Scientist: The target is the copper chaperone PCu(A)C from Sphingomonas.

Target sequence: MFRRFLSVALLPLAACTQPPPALSVDKGYIRLNAVPSRPAVAYFTIHGGTSDVTLLSVSTAVSVKSELHESMSSGNMAKMTPIGDFPVRAGSTNVFAPGGKHLMLFDMNPGIKPGRAVKLTFTFSNNQRIDLGVPTIAAGAPAPKE

Starting binder: SEEEKKRILRYLKKNFYFYYFMHLEAMKLKKKAKKNPKKRKKIIKKLKAIKAQMKEQSPWLGEVHEKHIGI

Modelled complex:
């Protein structure tokens, strides 16, 4: 009596796995200041990867100094304070947007005009650096779409 | 009132240091626009851009600009 096993073709579970989250940045732009010599502001989104890291700096060749800041409002009280190093938790989404967290860019090169693309360099505690090309917009212009 | 304006300016300097100087520039520009009809259109455009930046950063900064500048 031959025991014949039914050959069930195991379709490989094509692991429809999404790739692991990668440390990344997107949706960046710089708003130039309406008053010459006053700081520009950059906005962006930071996506955490597979491990916790710390954002140590965001820099660009066209600004002398940059600082992370946060605007806060509560009732009739509002203020803006420096953040310093910014923790980026694994898998997190960290939005730097108007009215919240942002990058102040001091002493922008006066040759940078609206429409010029600028490179931001994000430096993290894991020695990773991420470059993001961002548009510059005029003080009164609407924010860029995606 | 002038007393309220002084309190707001002190608060602005303490809590929004970089925007305090933008606000002082806006106050100067408003006076310049009243005195200089030839430049008035360009100055008003700049004041509107400053208002937009204040409001973008904080609704409260936008309210201060509206109250003190109005443009």

Colleague: Every structure and outcome here comes from computation, with no measured affinities behind it.

Scientist: The binder's Phe21 rests against the target's Arg38. How is Phe21Leu expected to compare with the starting design?

Colleague: Binding is likely impaired, and the mutant has no reliable pose. An aromatic face can stack on arginine's flat guanidinium group, which leucine may be unable to imitate.

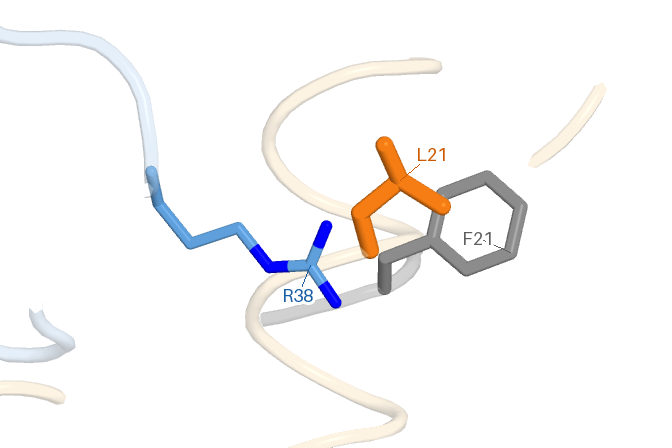
Phe21Leu beside target Arg38, with the old side chain gray, the new one orange and target residues blue. Here and below, any dashes link polar atoms that lie close in one sampled model; the discussion ignores those that don't recur across predictions.

Scientist: Tell me if Phe21Lys, at that same contact with Arg38, compromises binding.

Colleague: Yes, severely, according to the prediction. Its placement is uncertain, but lysine removes the ring and brings a positive charge that the target's arginine would probably repel.

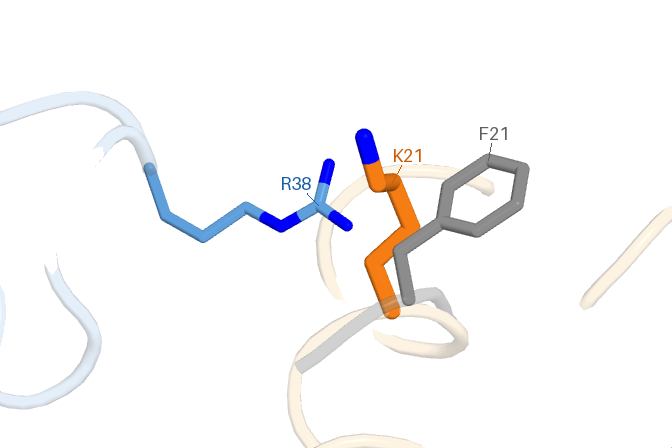
Phe21Lys overlaid on the earlier pose, with target Arg38.

Scientist: Next come Tyr11Arg, Phe18Asp and Ala52Leu. The binder's Tyr11 touches target Ala78 and hydrogen-bonds to its backbone, Phe18 meets Met104 and Phe106, and Ala52 grazes Ala139. Is predicted binding lower or higher?

Colleague: Lower, with no dependable structure. Losing two aromatic contacts could be costly, but the three replacements can't be judged separately.

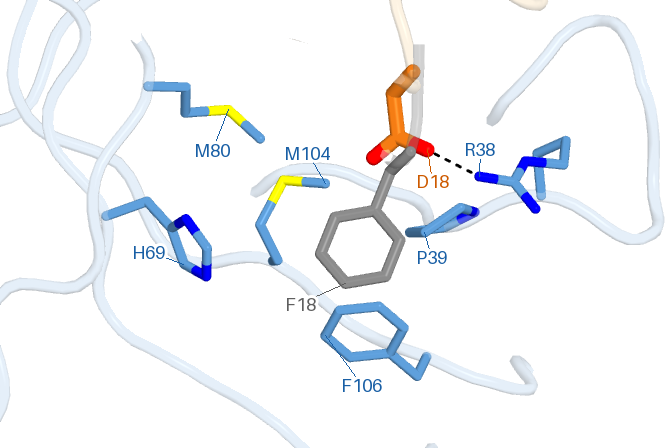
Phe18Asp among target Arg38, Pro39, Met104 and Phe106.

Scientist: The binder's Tyr19 lies against target Met80. What is the expected outcome of Tyr19Trp?

Colleague: Binding is likely much impaired, and the complex is poorly defined. Both side chains are aromatic, so I suspect tryptophan's double ring is too bulky for the space beside the methionine.

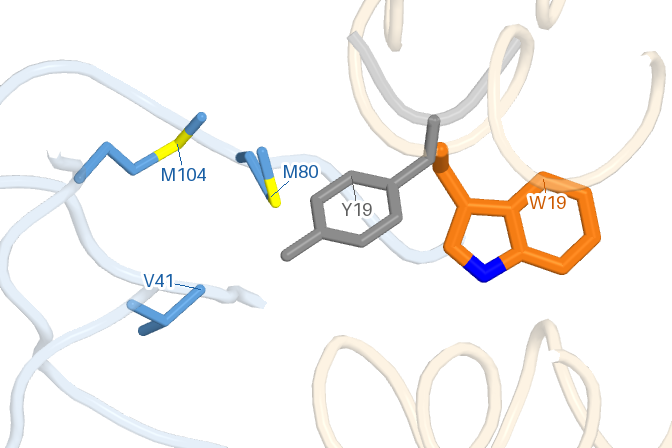
Tyr19Trp with target Val41, Met80 and Met104.

Scientist: Take Lys46Ala, Glu56Lys and Ser58Ala together. The binder's Lys46 brushes target Ala34 and Pro36, and Ser58 brushes Ser73 and Ala78. Glu56 forms a salt bridge with Arg31, hydrogen-bonds to Tyr43, touches Pro98 and makes a backbone hydrogen bond with Gly99. Is binding compromised?

Colleague: Yes, badly, in the model, which finds no convincing arrangement. Reversing the charge opposite Arg31 is a plausible cause, though this mutant doesn't isolate it.

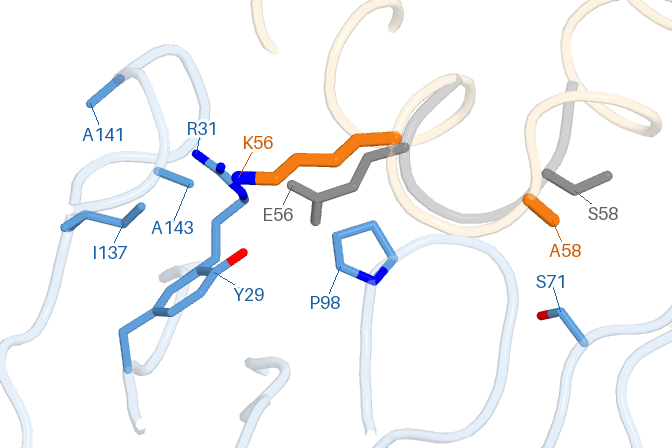
Glu56Lys and Ser58Ala overlaid on the earlier pose, with target Arg31, Ser71 and Pro98.

Scientist: And with Glu56Met alone, at that contact with target Arg31 and Tyr43, is binding lower or higher?

Colleague: It is predicted to be far lower, with the pose unresolved. Methionine offers similar reach but can't form the salt bridge and hydrogen-bonds poorly, which suggests that the carboxylate itself matters.

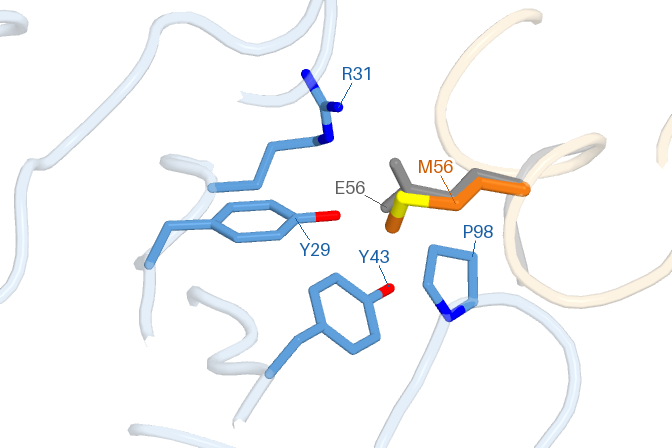
Glu56Met overlaid on the earlier pose, with target Tyr29, Arg31, Tyr43 and Pro98.

Scientist: Phe16, in a binder loop, lies along target Ala78, Lys79 and Met80. What should we expect from Phe16Glu?

Colleague: Probably a large loss of binding. No trustworthy pose emerges. Despite the nearby lysine, this patch seems to want a nonpolar partner, and burying a carboxylate means stripping away its water.

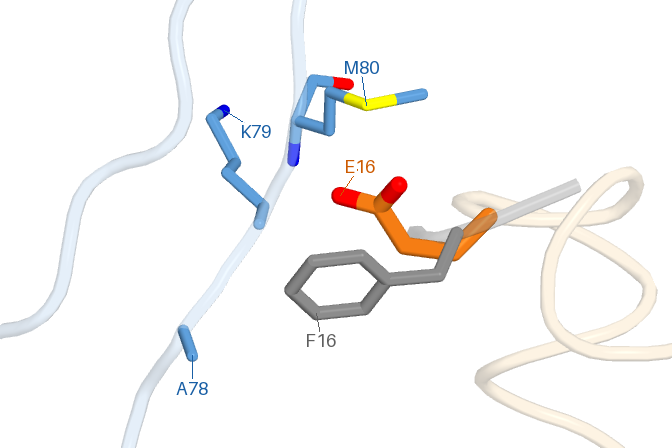
Phe16Glu overlaid on the earlier pose, with target Ala78, Lys79 and Met80.

Scientist: Now Phe16Tyr, Ala49His and Glu56Gln. The binder's Phe16 and Glu56 have the contacts we've discussed, while Ala49 skims target Ala34, Ala139 and Gly140. Does this combination compromise binding?

Colleague: Yes, the predicted loss is large, and the geometry is uncertain. Glutamine lacks the charge for pairing with Arg31, which fits the other replacements at 56. The added hydroxyl or the histidine's bulk could also contribute.

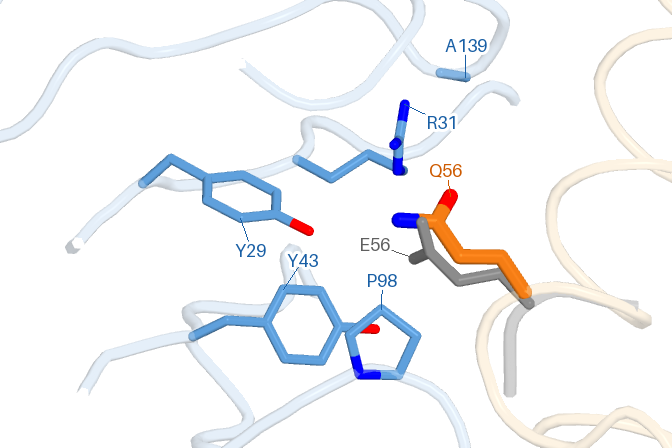
Glu56Gln overlaid on the earlier pose, with target Tyr29, Arg31, Tyr43 and Pro98.

Scientist: Consider Lys46Gln, Gln53His and Gln57Asn. The binder's Lys46 is at the fringe. Gln53 touches target Arg31, Asn33 and Ala139 and hydrogen-bonds to the backbone of Leu32 and Ala34. Gln57 hydrogen-bonds to Ser71 and His102 and touches Met80. Lower or higher?

Colleague: Much lower in the prediction, without a settled pose. Hydrogen bonds depend on reach and angle, so a rigid histidine or a shorter asparagine might miss its partners. The individual effects remain unknown.

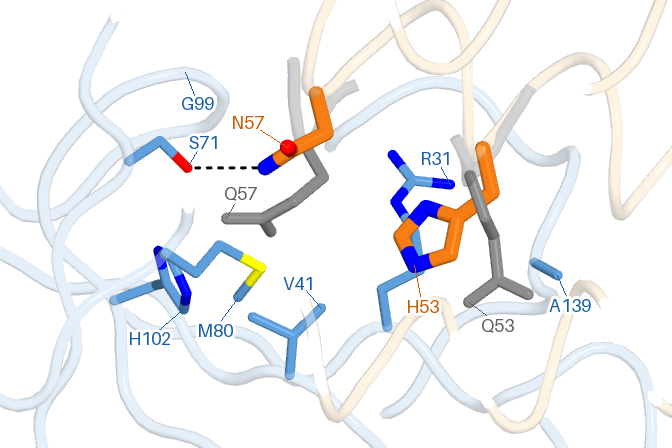
Gln53His and Gln57Asn with target Arg31, Ser71, Met80, His102 and Ala139.

Scientist: What is the forecast for Phe18Leu, where the binder meets target Met104 and Phe106?

Colleague: Binding is likely far weaker, and the model can't place the binder with confidence. Being hydrophobic apparently isn't enough here. Branched leucine may fit this surface less well than the flat ring does.

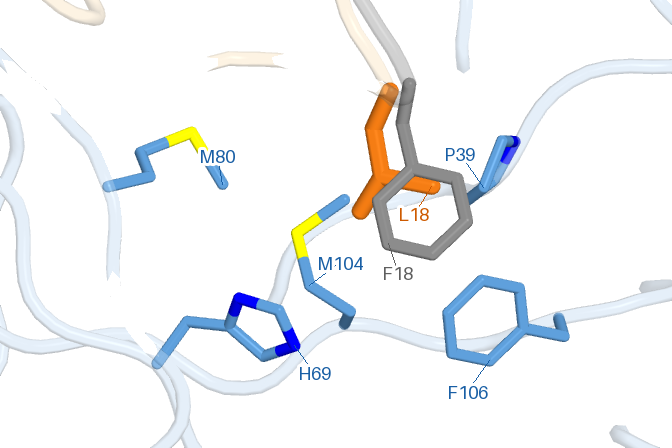
Phe18Leu with target Pro39, Met80, Met104 and Phe106.

Scientist: Tell me if Lys46Gln by itself compromises binding, given the lysine's light contact with target Ala34 and Pro36.

Colleague: Yes, binding is predicted to weaken, and the pose is unreliable. Such marginal contacts don't explain that. The loss is smaller than with Gln53His and Gln57Asn included, so that pair probably adds harm.

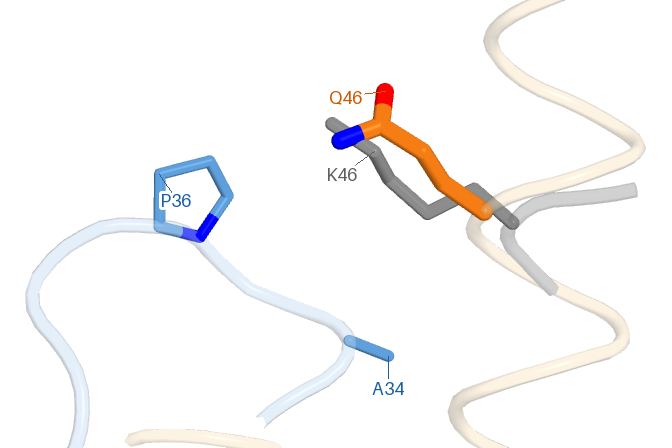
Lys46Gln near target Ala34 and Pro36.

Scientist: The binder's Asn15 touches target Lys79 and shares a backbone hydrogen bond with Met80. Is binding lower or higher after Asn15Tyr?

Colleague: Predicted binding is much higher, so this replaces the start as the best design so far. Tyr15 keeps both interactions. Elsewhere, the binder's Ala49 settles against Ala139, while Gln53 loses its hydrogen bond to Leu32. The ring may cover more of Lys79's hydrocarbon chain, but the contacts hardly account for so large a gain.

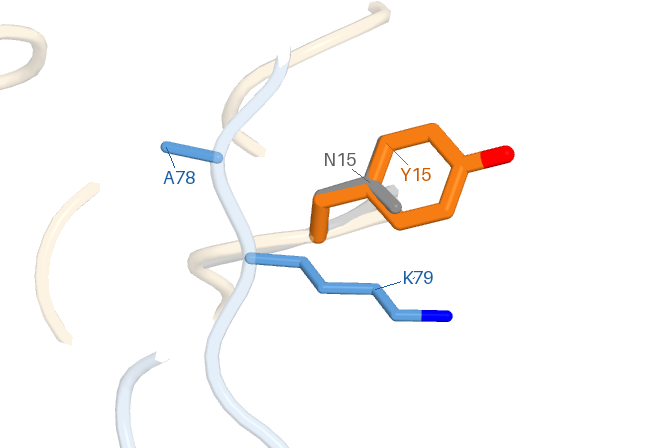
Asn15Tyr beside target Ala78 and Lys79.

Scientist: Keeping Tyr15, add Phe18Asp, Lys39Glu and Glu66Arg. The binder's Phe18 now touches target Met80, Met104 and Phe106, while its Lys39 and Glu66 have no stable target contact. What is expected?

Colleague: Binding is likely far poorer than for the best design so far, with no clear pose. The lost ring could matter, or the two charge reversals could disturb the binder's own helices. This mutant can't distinguish those possibilities.

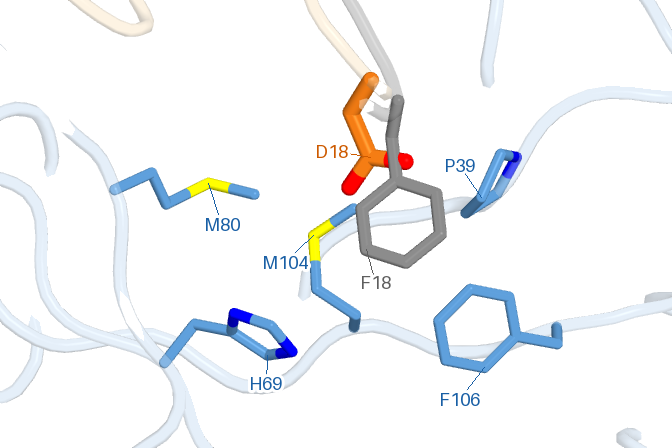
Phe18Asp overlaid on the earlier pose, with target Pro39, Met80, Met104 and Phe106.

Scientist: Does Phe16Pro in the Tyr15 design compromise binding? That ring still lies along target Ala78, Lys79 and Met80.

Colleague: Yes, the model predicts a steep drop and leaves the placement in doubt. Proline has little reach and restricts the backbone, so it may both uncover the patch and distort the binder's loop.

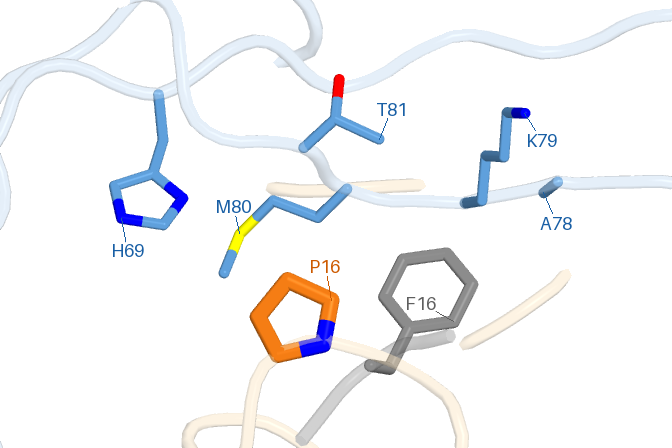
Phe16Pro overlaid on the earlier pose, with target Ala78, Lys79 and Met80.

Scientist: Back at the contact with target Arg38, is binding lower or higher after Phe21Tyr?

Colleague: Far lower than for the Tyr15 design, as modelled, and no firm pose appears. Tyrosine keeps the ring, so stacking can't be the whole explanation at 21. Perhaps the hydroxyl has no room or no partner, but the contacts don't settle it.

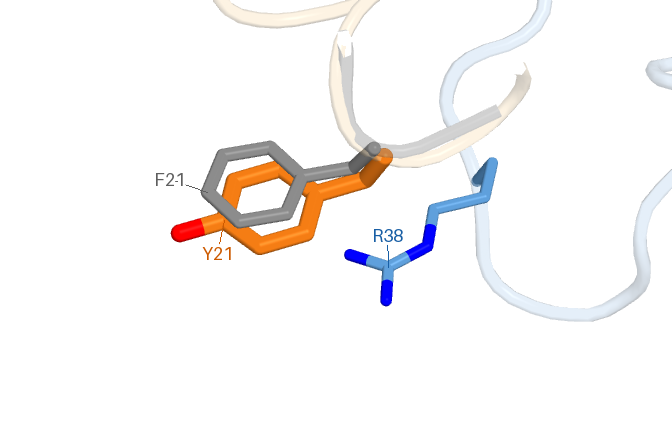
Phe21Tyr beside target Arg38.

Scientist: Now combine Tyr15Asn, Phe18Asp and Lys46Val. The binder's Tyr15 contacts target Lys79 and Met80, Phe18 touches Met80, Met104 and Phe106, and Lys46 just reaches Ala34. What is the expected outcome?

Colleague: Binding is likely improved, and all three carry forward into the best design so far. Asp18 forms a salt bridge with target Arg38 and touches Pro39, Met104 and Phe106. Asn15 retains the Lys79 contact and the backbone bond to Met80, and Val46 only grazes Ala34. The binder's Glu56 loses some packing against Tyr43.

The new ion pair is an appealing explanation, since it offers something leucine at 18 can't. But Phe18Asp also appears in two mutants predicted to bind worse, and never alone, so its value may depend on the accompanying residues.

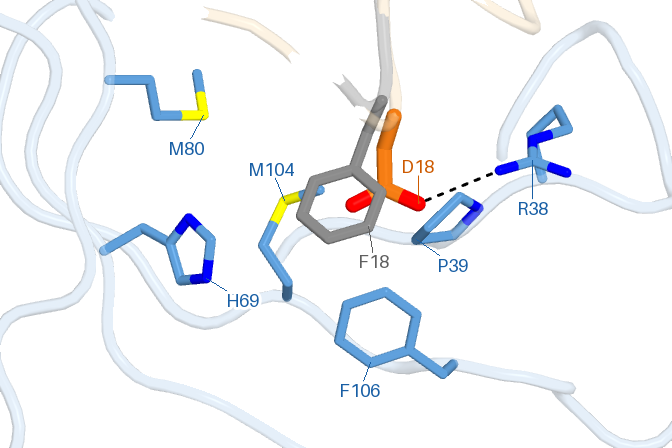
Phe18Asp with target Arg38, Pro39, Met104 and Phe106.

Scientist: On that design, tell me if Phe16Leu compromises binding. The phenylalanine still contacts target Ala78, Lys79 and Met80.

Colleague: It doesn't. It is predicted to strengthen binding, and the replacement stays. Leu16 touches Ala78 and Met80 but not Lys79. The binder's Asn15 loses its Lys79 contact and its backbone bond to Met80, and Asp18 leaves Met104. Meanwhile, Asp18 nestles against Arg38, and Phe21 and Met22 both reach Val35.

My inference is that the smaller side chain lets the binder shift toward the target's Val35 loop. Leucine still covers the nonpolar patch, without glutamate's charge or proline's constraint.

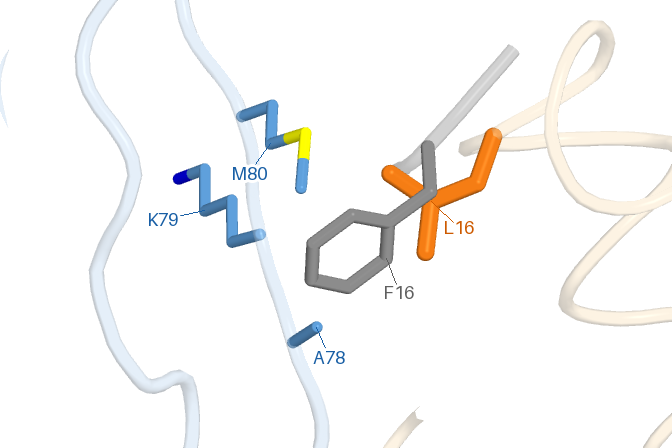
Phe16Leu beside target Ala78, Lys79 and Met80.

Scientist: Which design is best overall?

Colleague: That last mutant, which differs from the start by Phe16Leu, Phe18Asp and Lys46Val. It is predicted to bind far better than the start, with a confidently modelled interface.

Final binder: SEEEKKRILRYLKKNLYDYYFMHLEAMKLKKKAKKNPKKRKKIIKVLKAIKAQMKEQSPWLGEVHEKHIGI

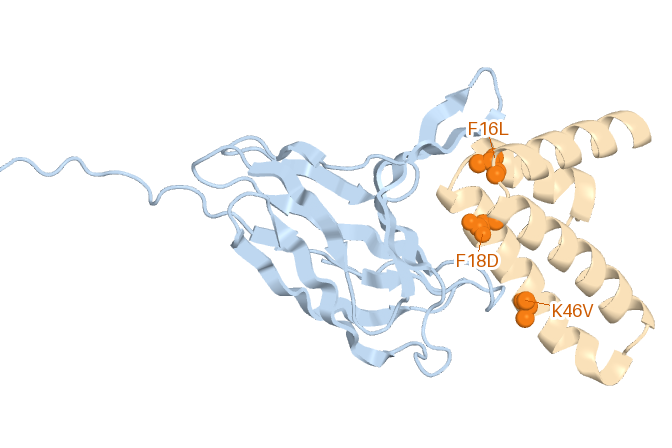
The whole final complex, with the target pale blue, the binder pale orange and side chains that differ from the start as orange spheres.

Scientist: What does this target want from a binder?

Colleague: The predictions favor nonpolar cover for two target patches, with acidic partners for two arginines. Around target Met77, Ala78 and Met80, the binder supplies Tyr11, Leu16, Tyr19 and Trp60, with Leu61 alongside. Around target Val35, it supplies Phe21, Met22, Glu25 and Ile50, and the first two also meet Arg38.

The binder's Glu56 pairs with Arg31 and hydrogen-bonds to Tyr43, and every mutant replacing it fares much worse in the predictions. Asp18 pairs with Arg38, though it is favored only in combination with Asn15 and Val46. Gln53 and Gln57 finish with hydrogen bonds to the target's Ala34 backbone and Tyr43, and are supported only as a pair.

The predictions favor keeping phenylalanine at binder position 21 over leucine, lysine or even tyrosine. They argue against glutamate or proline at 16, leucine at 18, tryptophan at 19, glutamine at 46, and giving up the negative charge at 56.